# Editing an antibody Fv against the biofilm growth-associated repressor

The target was the bacterial biofilm growth-associated repressor. The site spanned helices, strands and a loop, mixing hydrophobic patches with acidic and basic side chains.

Target sequence: MIETESAAEMLKAFSHPTRLSILQELLAGPKCVTDLEELLPVRQANLSQHLCVLRNANLVDFAQEGALRCYYLARPRLVGDMLKLLGREEPVIKRSPAQLKADKQRLEKARQRQAGSNSQTQHSPCKSSST

Starting Fv: VH: QVQLQESGPGLVKPSQTLSLSCTVSGGSIDDYGYNWSWIRQYPGKGLEWIGYIVPNVKTRYNPSLKSRITISQHTSENQFSLKLNSVTVADTAVYYCARLSFMESLTSYFDIWGQGTMVTVSS VL: QSVLTQPPSASGSPGQSVTISCTGTSSDVRYFYGVSWYQHHPGKAPKLIISEVSKRPSGVPDRFSGSKSGNTASLTVSGLQAEDEAEYYCSSDISGEIPVFGGGTKLTVL

Predicted starting complex, target first:
Amino acid sequence: MIETESAAEMLKAFSHPTRLSILQELLAGPKCVTDLEELLPVRQANLSQHLCVLRNANLVDFAQEGALRCYYLARPRLVGDMLKLLGREEPVIKRSPAQLKADKQRLEKARQRQAGSNSQTQHSPCKSSST
Amino acid sequence: QVQLQESGPGLVKPSQTLSLSCTVSGGSIDDYGYNWSWIRQYPGKGLEWIGYIVPNVKTRYNPSLKSRITISQHTSENQFSLKLNSVTVADTAVYYCARLSFMESLTSYFDIWGQGTMVTVSS
Amino acid sequence: QSVLTQPPSASGSPGQSVTISCTGTSSDVRYFYGVSWYQHHPGKAPKLIISEVSKRPSGVPDRFSGSKSGNTASLTVSGLQAEDEAEYYCSSDISGEIPVFGGGTKLTVL
């Protein structure tokens, strides 16, 4: 069971194309700010702001390398697993109204067979759909 | 202790595809902090980096070879592979796989190498 | 063609010291934030001997040392032994992304 509020805050740090690109580059190894500026189509001021967001979320940190800050992943397993999941190809499941009706009828018949064995069972199978 | 071993044919005909595998033992190809690389050495020449795979993320290739290279991860076999298309005699070399480490450093370096496999491109 | 320049050869007598240089072909000092050095004996795999300019991996004799000044890194082999006869390569990267090797130095022990 995840803690939904803390997970949502973590997901906010991932929720930007530039920050996802930064994390992908750092999965290949540490990079100084000038390296990231060459690899990514982003202005230096915006890059600094994104790195700050990632650092405040404890996803990246830096050390000095000569005159430059060089960034590395502070939580490389977390970042790697997240990006692996986001890249996973999975088909979107669709069901027709006829398939849903057939499935509902099968569930009702299964309940009737269970009730015929002199057992009482109550199910609350559906709730109202989203808005 | 992590070890790397190259395997594949030692002789390839011109215009064909060179295919090599690197088997990782004593560790997992999915371990973070490492990228998995191919490097070659021409007869009587120096080392040339071919490319590496960032596990589950992307590949990077030497720009001079990029159009001909495919590096792939085969996690269930704990292997990664090199395919080099349209080979010529100029691709005759010893081919090494190597682990590119950044686990304990702000920069990367090749800390573990395979023994190398000689590939000759000849009719 | 390499962006890291090494002398093609170097030599020394047993017990002496030899220094091999590795120079960036531009003024971009970025090449020297993390220079590594590899020893390559014919017929064997290359072996890491120096990482991060000056760090020695476990099992590498302390007679191997590394340093840098400006855009030049140096490998020093002190107390030369016959087994030190090999090819030596420096390496760094472009933009933290593209590894590059120097052209190599053939060290001969006289």

All structures and binding outcomes here were computed, and none was measured. Numbering is sequential along each chain and follows no antibody scheme. Binder residues are labelled heavy or light, and all others belong to the target.

## Mutant 1: heavy Val54Leu and heavy Arg60Asp

In CDR-H2, heavy Val54 rested against target Leu27 and Ala28, and heavy Arg60 formed a salt bridge with Glu25. Changing them to leucine and aspartate made predicted binding much weaker.

The model found no reliable placement for this mutant. Aspartate facing Glu25 probably turned attraction into repulsion, though the larger leucine may also have contributed.

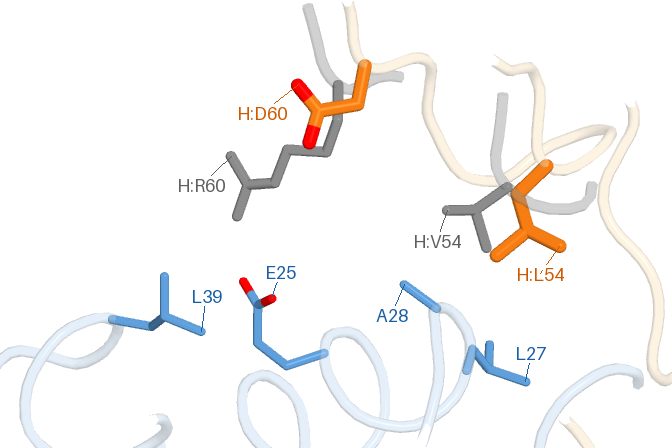
Heavy Val54Leu and heavy Arg60Asp with target Glu25, Leu27, Ala28 and Leu39, showing old side chains in gray, new ones in orange and target residues in blue. Only one of the repeated predictions is pictured each time, with dashes for its possible hydrogen bonds; some don't hold up in repeat predictions, and the text doesn't count them.

## Mutant 2: heavy Lys58Tyr, light Tyr33Asn and light Gly34Tyr

Heavy Lys58 also paired with target Glu25. In CDR-L1, light Tyr33 lay against Cys32 and Glu65, while light Gly34 had no lasting contact. The triple mutant was less likely to bind, by the model.

Its pose was too uncertain to read. Losing the salt bridge or the aromatic contact could have mattered, as could crowding where glycine had been.

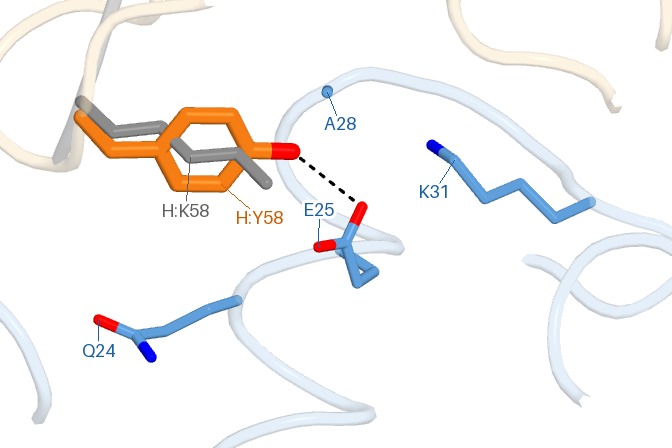
Heavy Lys58Tyr with target Gln24, Glu25, Ala28 and Lys31.

## Mutant 3: heavy Tyr32Glu

Heavy Tyr32, in CDR-H1, only grazed target Leu27 and Pro76. With glutamate there, predicted binding was far weaker, and the starting Fv remained the best design so far.

No dependable pose emerged. A carboxylate may have been poorly tolerated beside those nonpolar residues and the nearby Asp81.

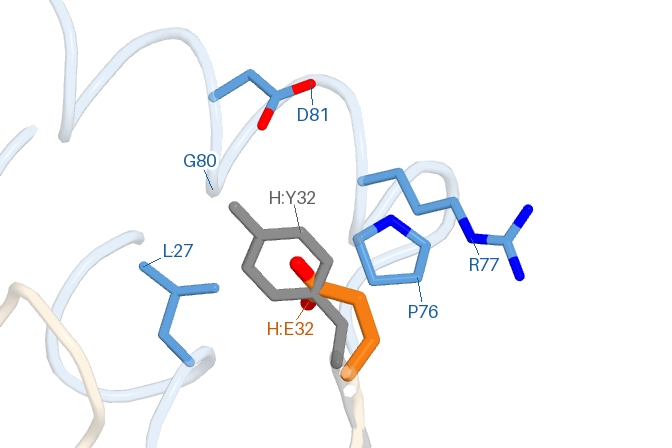
Heavy Tyr32Glu with target Leu27, Pro76, Arg77 and Asp81.

## Mutant 4: heavy Phe102Tyr, heavy Ser105Pro and light Gly96Tyr

In CDR-H3, heavy Phe102 covered target Ala28, Gly29 and Pro30, and heavy Ser105 brushed Pro30. In CDR-L3, the backbone of light Gly96 hydrogen-bonded to Lys31. Together, the edits weakened predicted binding.

The complex could not be modelled with confidence. Added bulk or a proline-stiffened loop might have spoiled the fit, but no edit was isolated.

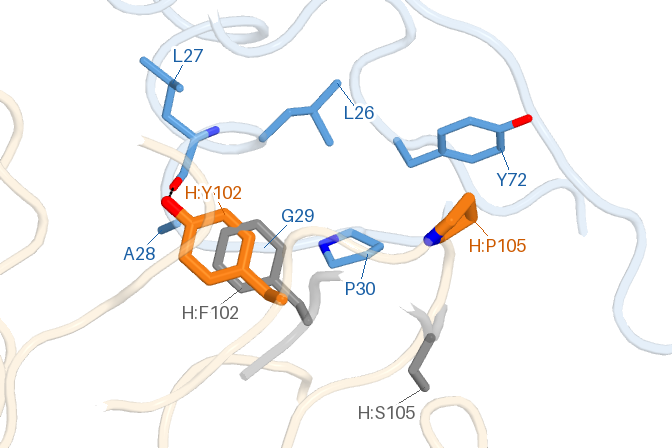
Heavy Phe102Tyr and heavy Ser105Pro with target Ala28, Gly29, Pro30 and Tyr72.

## Mutant 5: light Ser95Arg

Light Ser95, in CDR-L3, hydrogen-bonded to target Glu38. Arginine gave stronger predicted binding, and this mutant became the best design so far.

The arginine lay against Glu38, and light Glu97 no longer sat close to the like-charged Glu25. A long, positive side chain probably suited the acidic helix face carrying Asp35 and Glu38.

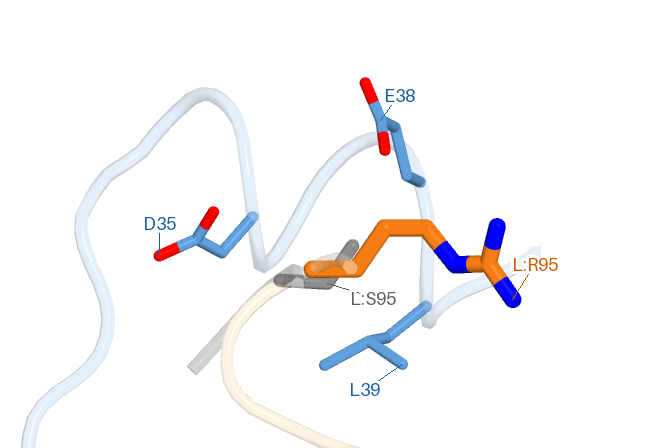
Light Ser95Arg with target Asp35, Glu38 and Leu39.

## Mutant 6: heavy Pro55Met and light Glu97Asp

Heavy Pro55, in CDR-H2, had no consistent target contact, and light Glu97 touched Leu39. Predicted binding was about the same after these edits, and neither was kept.

Methionine reached Leu27 and Lys84, while aspartate touched Lys31 and Leu39 but sat near Glu25. Heavy Asn35 also lost its hydrogen bond to Ala28. The added packing may have been offset by that loss and by charge repulsion.

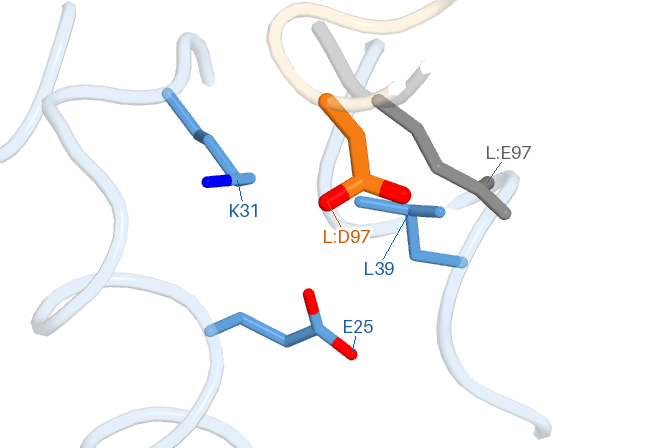
Light Glu97Asp with target Glu25, Lys31 and Leu39.

## Mutant 7: heavy Ser105Gly

Heavy Ser105 made only glancing contact with target Pro30. The model rated the glycine mutant less likely to bind than the best design so far.

Glycine still skimmed Pro30, but heavy Leu106 lost contact with that residue, and heavy Val57 with Gln24. Serine may have helped hold CDR-H3 in shape.

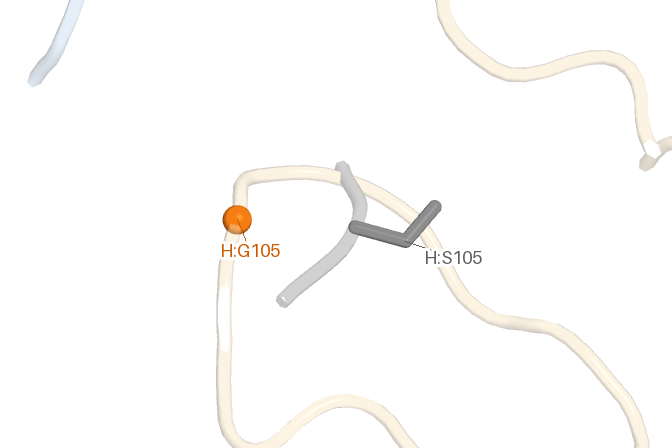
Heavy Ser105Gly, with no target residue near enough to be drawn.

## Mutant 8: heavy Tyr32Asn, heavy Asn56Tyr and light Arg30Thr

In the best design so far, heavy Tyr32 leaned on target Leu27 and Pro76, heavy Asn56 just reached Lys84, and light Arg30 had no stable contact. Replacing all three left predicted binding weaker.

The new asparagine hydrogen-bonded to Asp81, Lys84 and the Arg77 backbone, the new tyrosine met Lys84, and threonine stayed unengaged. These gains did not explain the result, although polar bonds may have failed to repay the lost nonpolar packing.

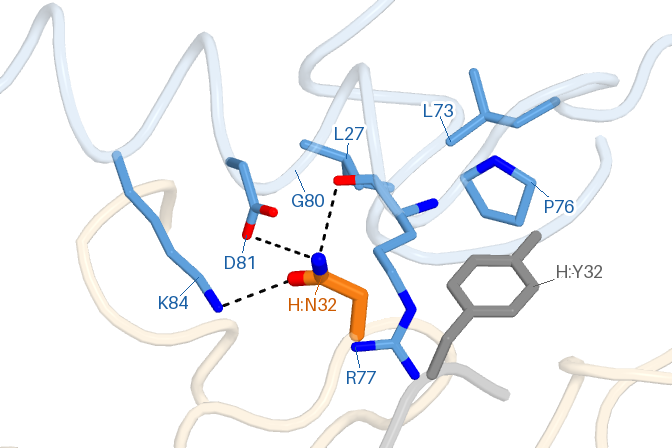
Heavy Tyr32Asn with target Leu27, Pro76, Arg77, Gly80, Asp81 and Lys84.

## Mutant 9: heavy Asn35Arg

Heavy Asn35, in CDR-H1, hydrogen-bonded to the backbone of target Ala28. Arginine left predicted binding essentially unchanged and was not carried forward.

It preserved that bond but brought positive charge near Lys31, which lost its hydrogen bond to light Gly96. New packing elsewhere, including heavy Lys58 against Ala28, may have balanced those costs.

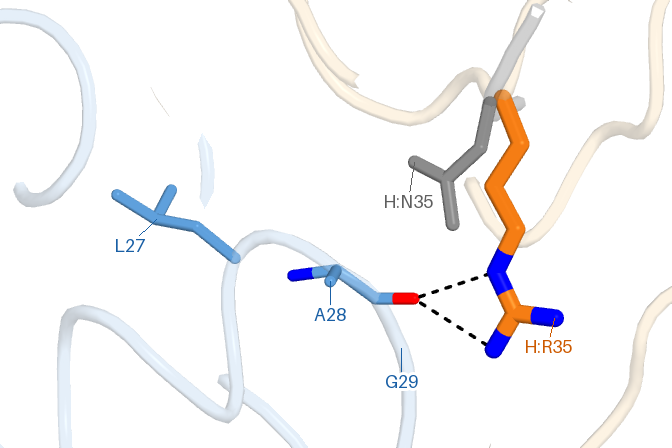
Heavy Asn35Arg with target Leu27, Ala28 and Gly29.

## Mutant 10: heavy Val54Met and light Arg95His

Heavy Val54 contacted target Ala28, and light Arg95 lay along Glu38. With methionine and histidine in their places, the Fv was less likely to bind, by the model.

Methionine touched Leu27 and Ala28, but heavy Val57 lost Gln24 and Leu27. Histidine hydrogen-bonded to Asp35 and met Glu38 and Leu39. Being mostly neutral, it may have matched this acidic patch less well than arginine, or methionine may have displaced its neighbour.

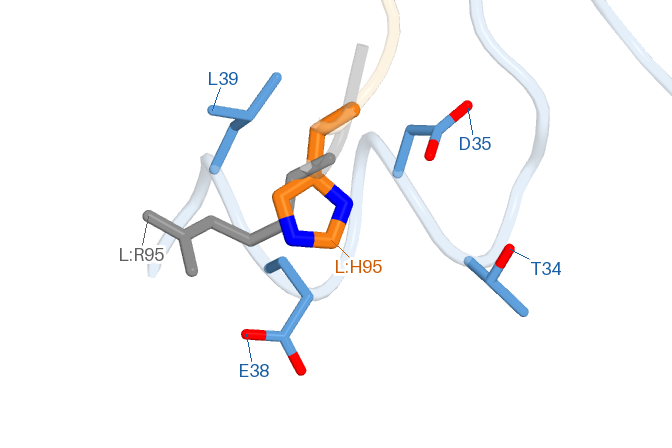
Light Arg95His with target Thr34, Asp35, Glu38 and Leu39.

## Mutant 11: heavy Glu104Arg, light Tyr33Phe and light Glu97Phe

Heavy Glu104, in CDR-H3, had no regular partner, light Tyr33 touched target Glu65, and light Glu97 touched Leu39. Predicted binding came out stronger, and all three edits entered the best design so far.

Light Phe33 contacted Cys32, Glu65 and Cys70, while light Phe97 spread over Lys31, Asp35 and Leu39. Heavy Arg104 had no persistent contact, and light Gly96 lost its bond to Lys31. Broader packing and less negative charge near an acidic surface could both have helped.

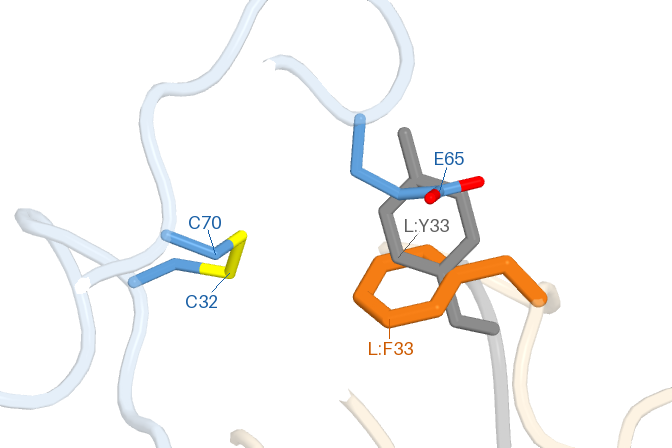
Light Tyr33Phe with target Cys32, Glu65 and Cys70.

## Mutant 12: heavy Lys58Ala and heavy Phe102Met

Heavy Lys58 was salt-bridged to target Glu25, and heavy Phe102 lay across Ala28, Gly29 and Pro30. These edits made the Fv far less likely to bind, by the model.

Alanine lost the salt bridge, and methionine retained only Gly29. A flexible chain probably covered this turn less well than a flat ring, although the pairing could not separate the two losses.

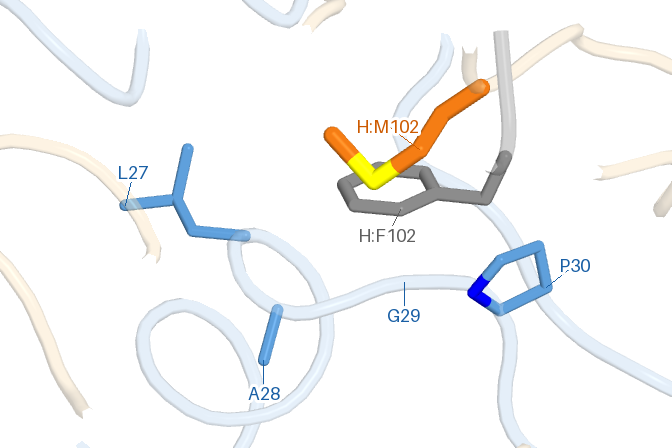
Heavy Phe102Met with target Leu27, Ala28, Gly29 and Pro30.

## Mutant 13: heavy Tyr32Pro and heavy Pro55Met

Heavy Tyr32 now touched target Leu27, Leu73 and Pro76, while heavy Pro55 still lacked a firm contact. The pair of edits strengthened predicted binding, and both joined the best design so far.

Heavy Pro32 settled against Pro76 and Arg77, and heavy Met55 against Leu27 and Gly80. Arg77 gained a hydrogen bond with the heavy Asp30 backbone and a salt bridge with heavy Asp31, and heavy Tyr52 met Ala28. The same methionine had brought no net gain in mutant 6, so its value probably depended on context, perhaps on room vacated by heavy Tyr32.

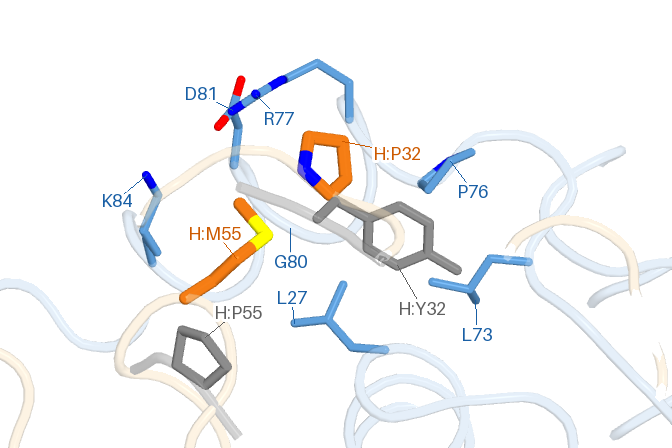
Heavy Tyr32Pro and heavy Pro55Met with target Leu27, Pro76, Arg77 and Gly80.

## Mutant 14: heavy Met55Ile

Heavy Met55 spanned target Leu27 and Gly80. Isoleucine in its place produced much weaker predicted binding.

The new side chain held no steady contact, and the Arg77 bonds and the heavy Tyr52 contact with Ala28 disappeared. Shorter and branched near the backbone, isoleucine probably lacked the reach to fill this space and support the neighbouring contacts.

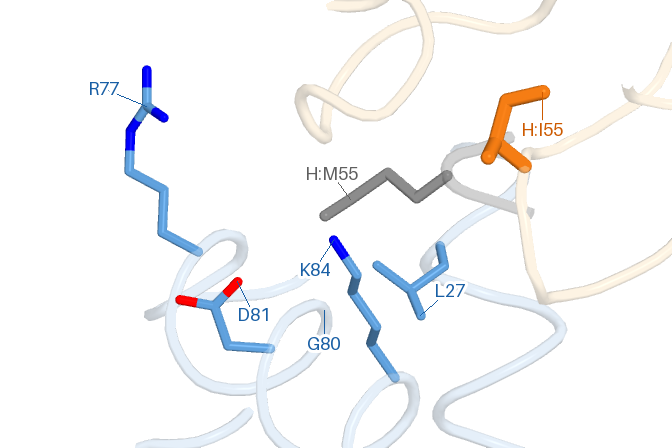
Heavy Met55Ile with target Leu27, Arg77 and Gly80.

## Mutant 15: light Phe33Trp

Light Phe33 sat against target Cys32 and Glu65 in the best design so far. The tryptophan mutant was about equally likely to bind, by the model, so phenylalanine stayed.

Tryptophan kept Glu65 but lost Cys32. The position seemed to tolerate different aromatic rings without rewarding extra size.

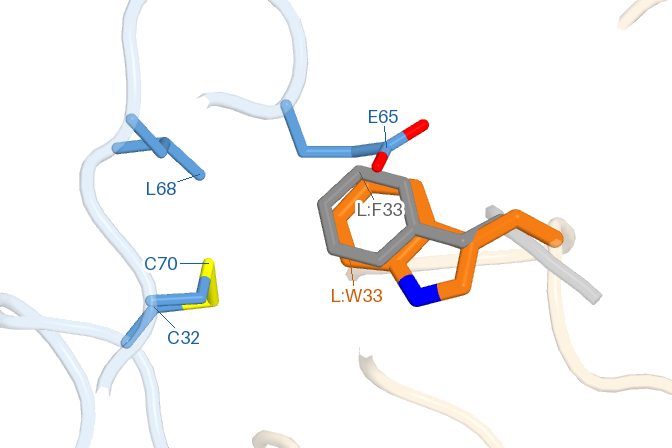
Light Phe33Trp with target Cys32, Glu65, Leu68 and Cys70.

## Mutant 16: heavy Lys58Leu, heavy Met103Glu and light Phe97Asp

Heavy Lys58 paired with target Glu25, heavy Met103 had no sustained contact, and light Phe97 covered Lys31, Asp35, Glu38 and Leu39. Predicted binding scarcely changed, and the edits were not kept.

Leucine only brushed Gln24 and Ala28, glutamate found no partner, and aspartate retained just Leu39. Light Arg95 gained Asp35 and light Gly96 regained its Lys31 bond, possibly compensating. The heavy Lys58 salt bridge thus looked dispensable here, suggesting that heavy Phe102Met had been the costlier edit in mutant 12.

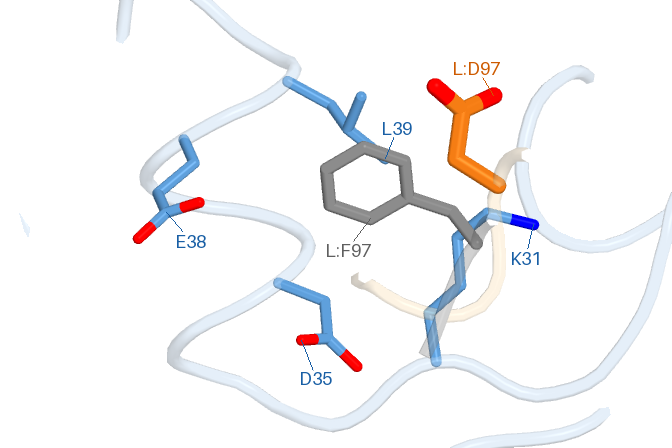
Light Phe97Asp with target Lys31, Asp35, Glu38 and Leu39.

## The final design

Mutant 13 was the best overall, carrying heavy Tyr32Pro, heavy Pro55Met, heavy Glu104Arg, light Tyr33Phe, light Ser95Arg and light Glu97Phe. Its predicted binding was much stronger than that of the starting Fv, and its interface was modelled with moderate confidence.

Final Fv: VH: QVQLQESGPGLVKPSQTLSLSCTVSGGSIDDPGYNWSWIRQYPGKGLEWIGYIVMNVKTRYNPSLKSRITISQHTSENQFSLKLNSVTVADTAVYYCARLSFMRSLTSYFDIWGQGTMVTVSS VL: QSVLTQPPSASGSPGQSVTISCTGTSSDVRYFFGVSWYQHHPGKAPKLIISEVSKRPSGVPDRFSGSKSGNTASLTVSGLQAEDEAEYYCSSDIRGFIPVFGGGTKLTVL

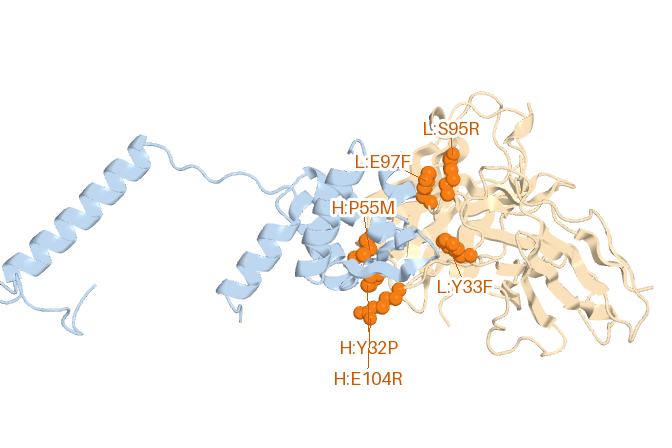
The whole final complex, with the target in pale blue, the binder in pale orange and side chains that differ from the start as orange spheres.

## What this target wants from a binder

The predictions favored nonpolar cover from target Leu27 to Pro30, with a long, unbranched methionine at heavy 55 and probably a phenyl ring at heavy 102. Alongside that methionine, they favored proline at heavy 32, with heavy Asp30 and heavy Asp31 engaging Arg77. Heavy 35 supplied a hydrogen bond to the Ala28 backbone as either asparagine or arginine.

Opposite the acidic residues, they favored arginine at light 95, which formed a salt bridge with Glu38 in the final model, and probably at heavy 60, facing Glu25. An aromatic ring suited light 33, near Cys32 and Glu65. Heavy 58 and light 97 appeared more permissive, though both were changed only in combinations.

The clearest things to avoid were glutamate at heavy 32, isoleucine at heavy 55 and glycine at heavy 105, each of which weakened predicted binding on its own. Less directly, the predictions also argued against aspartate at heavy 60 and against giving up phenylalanine at heavy 102.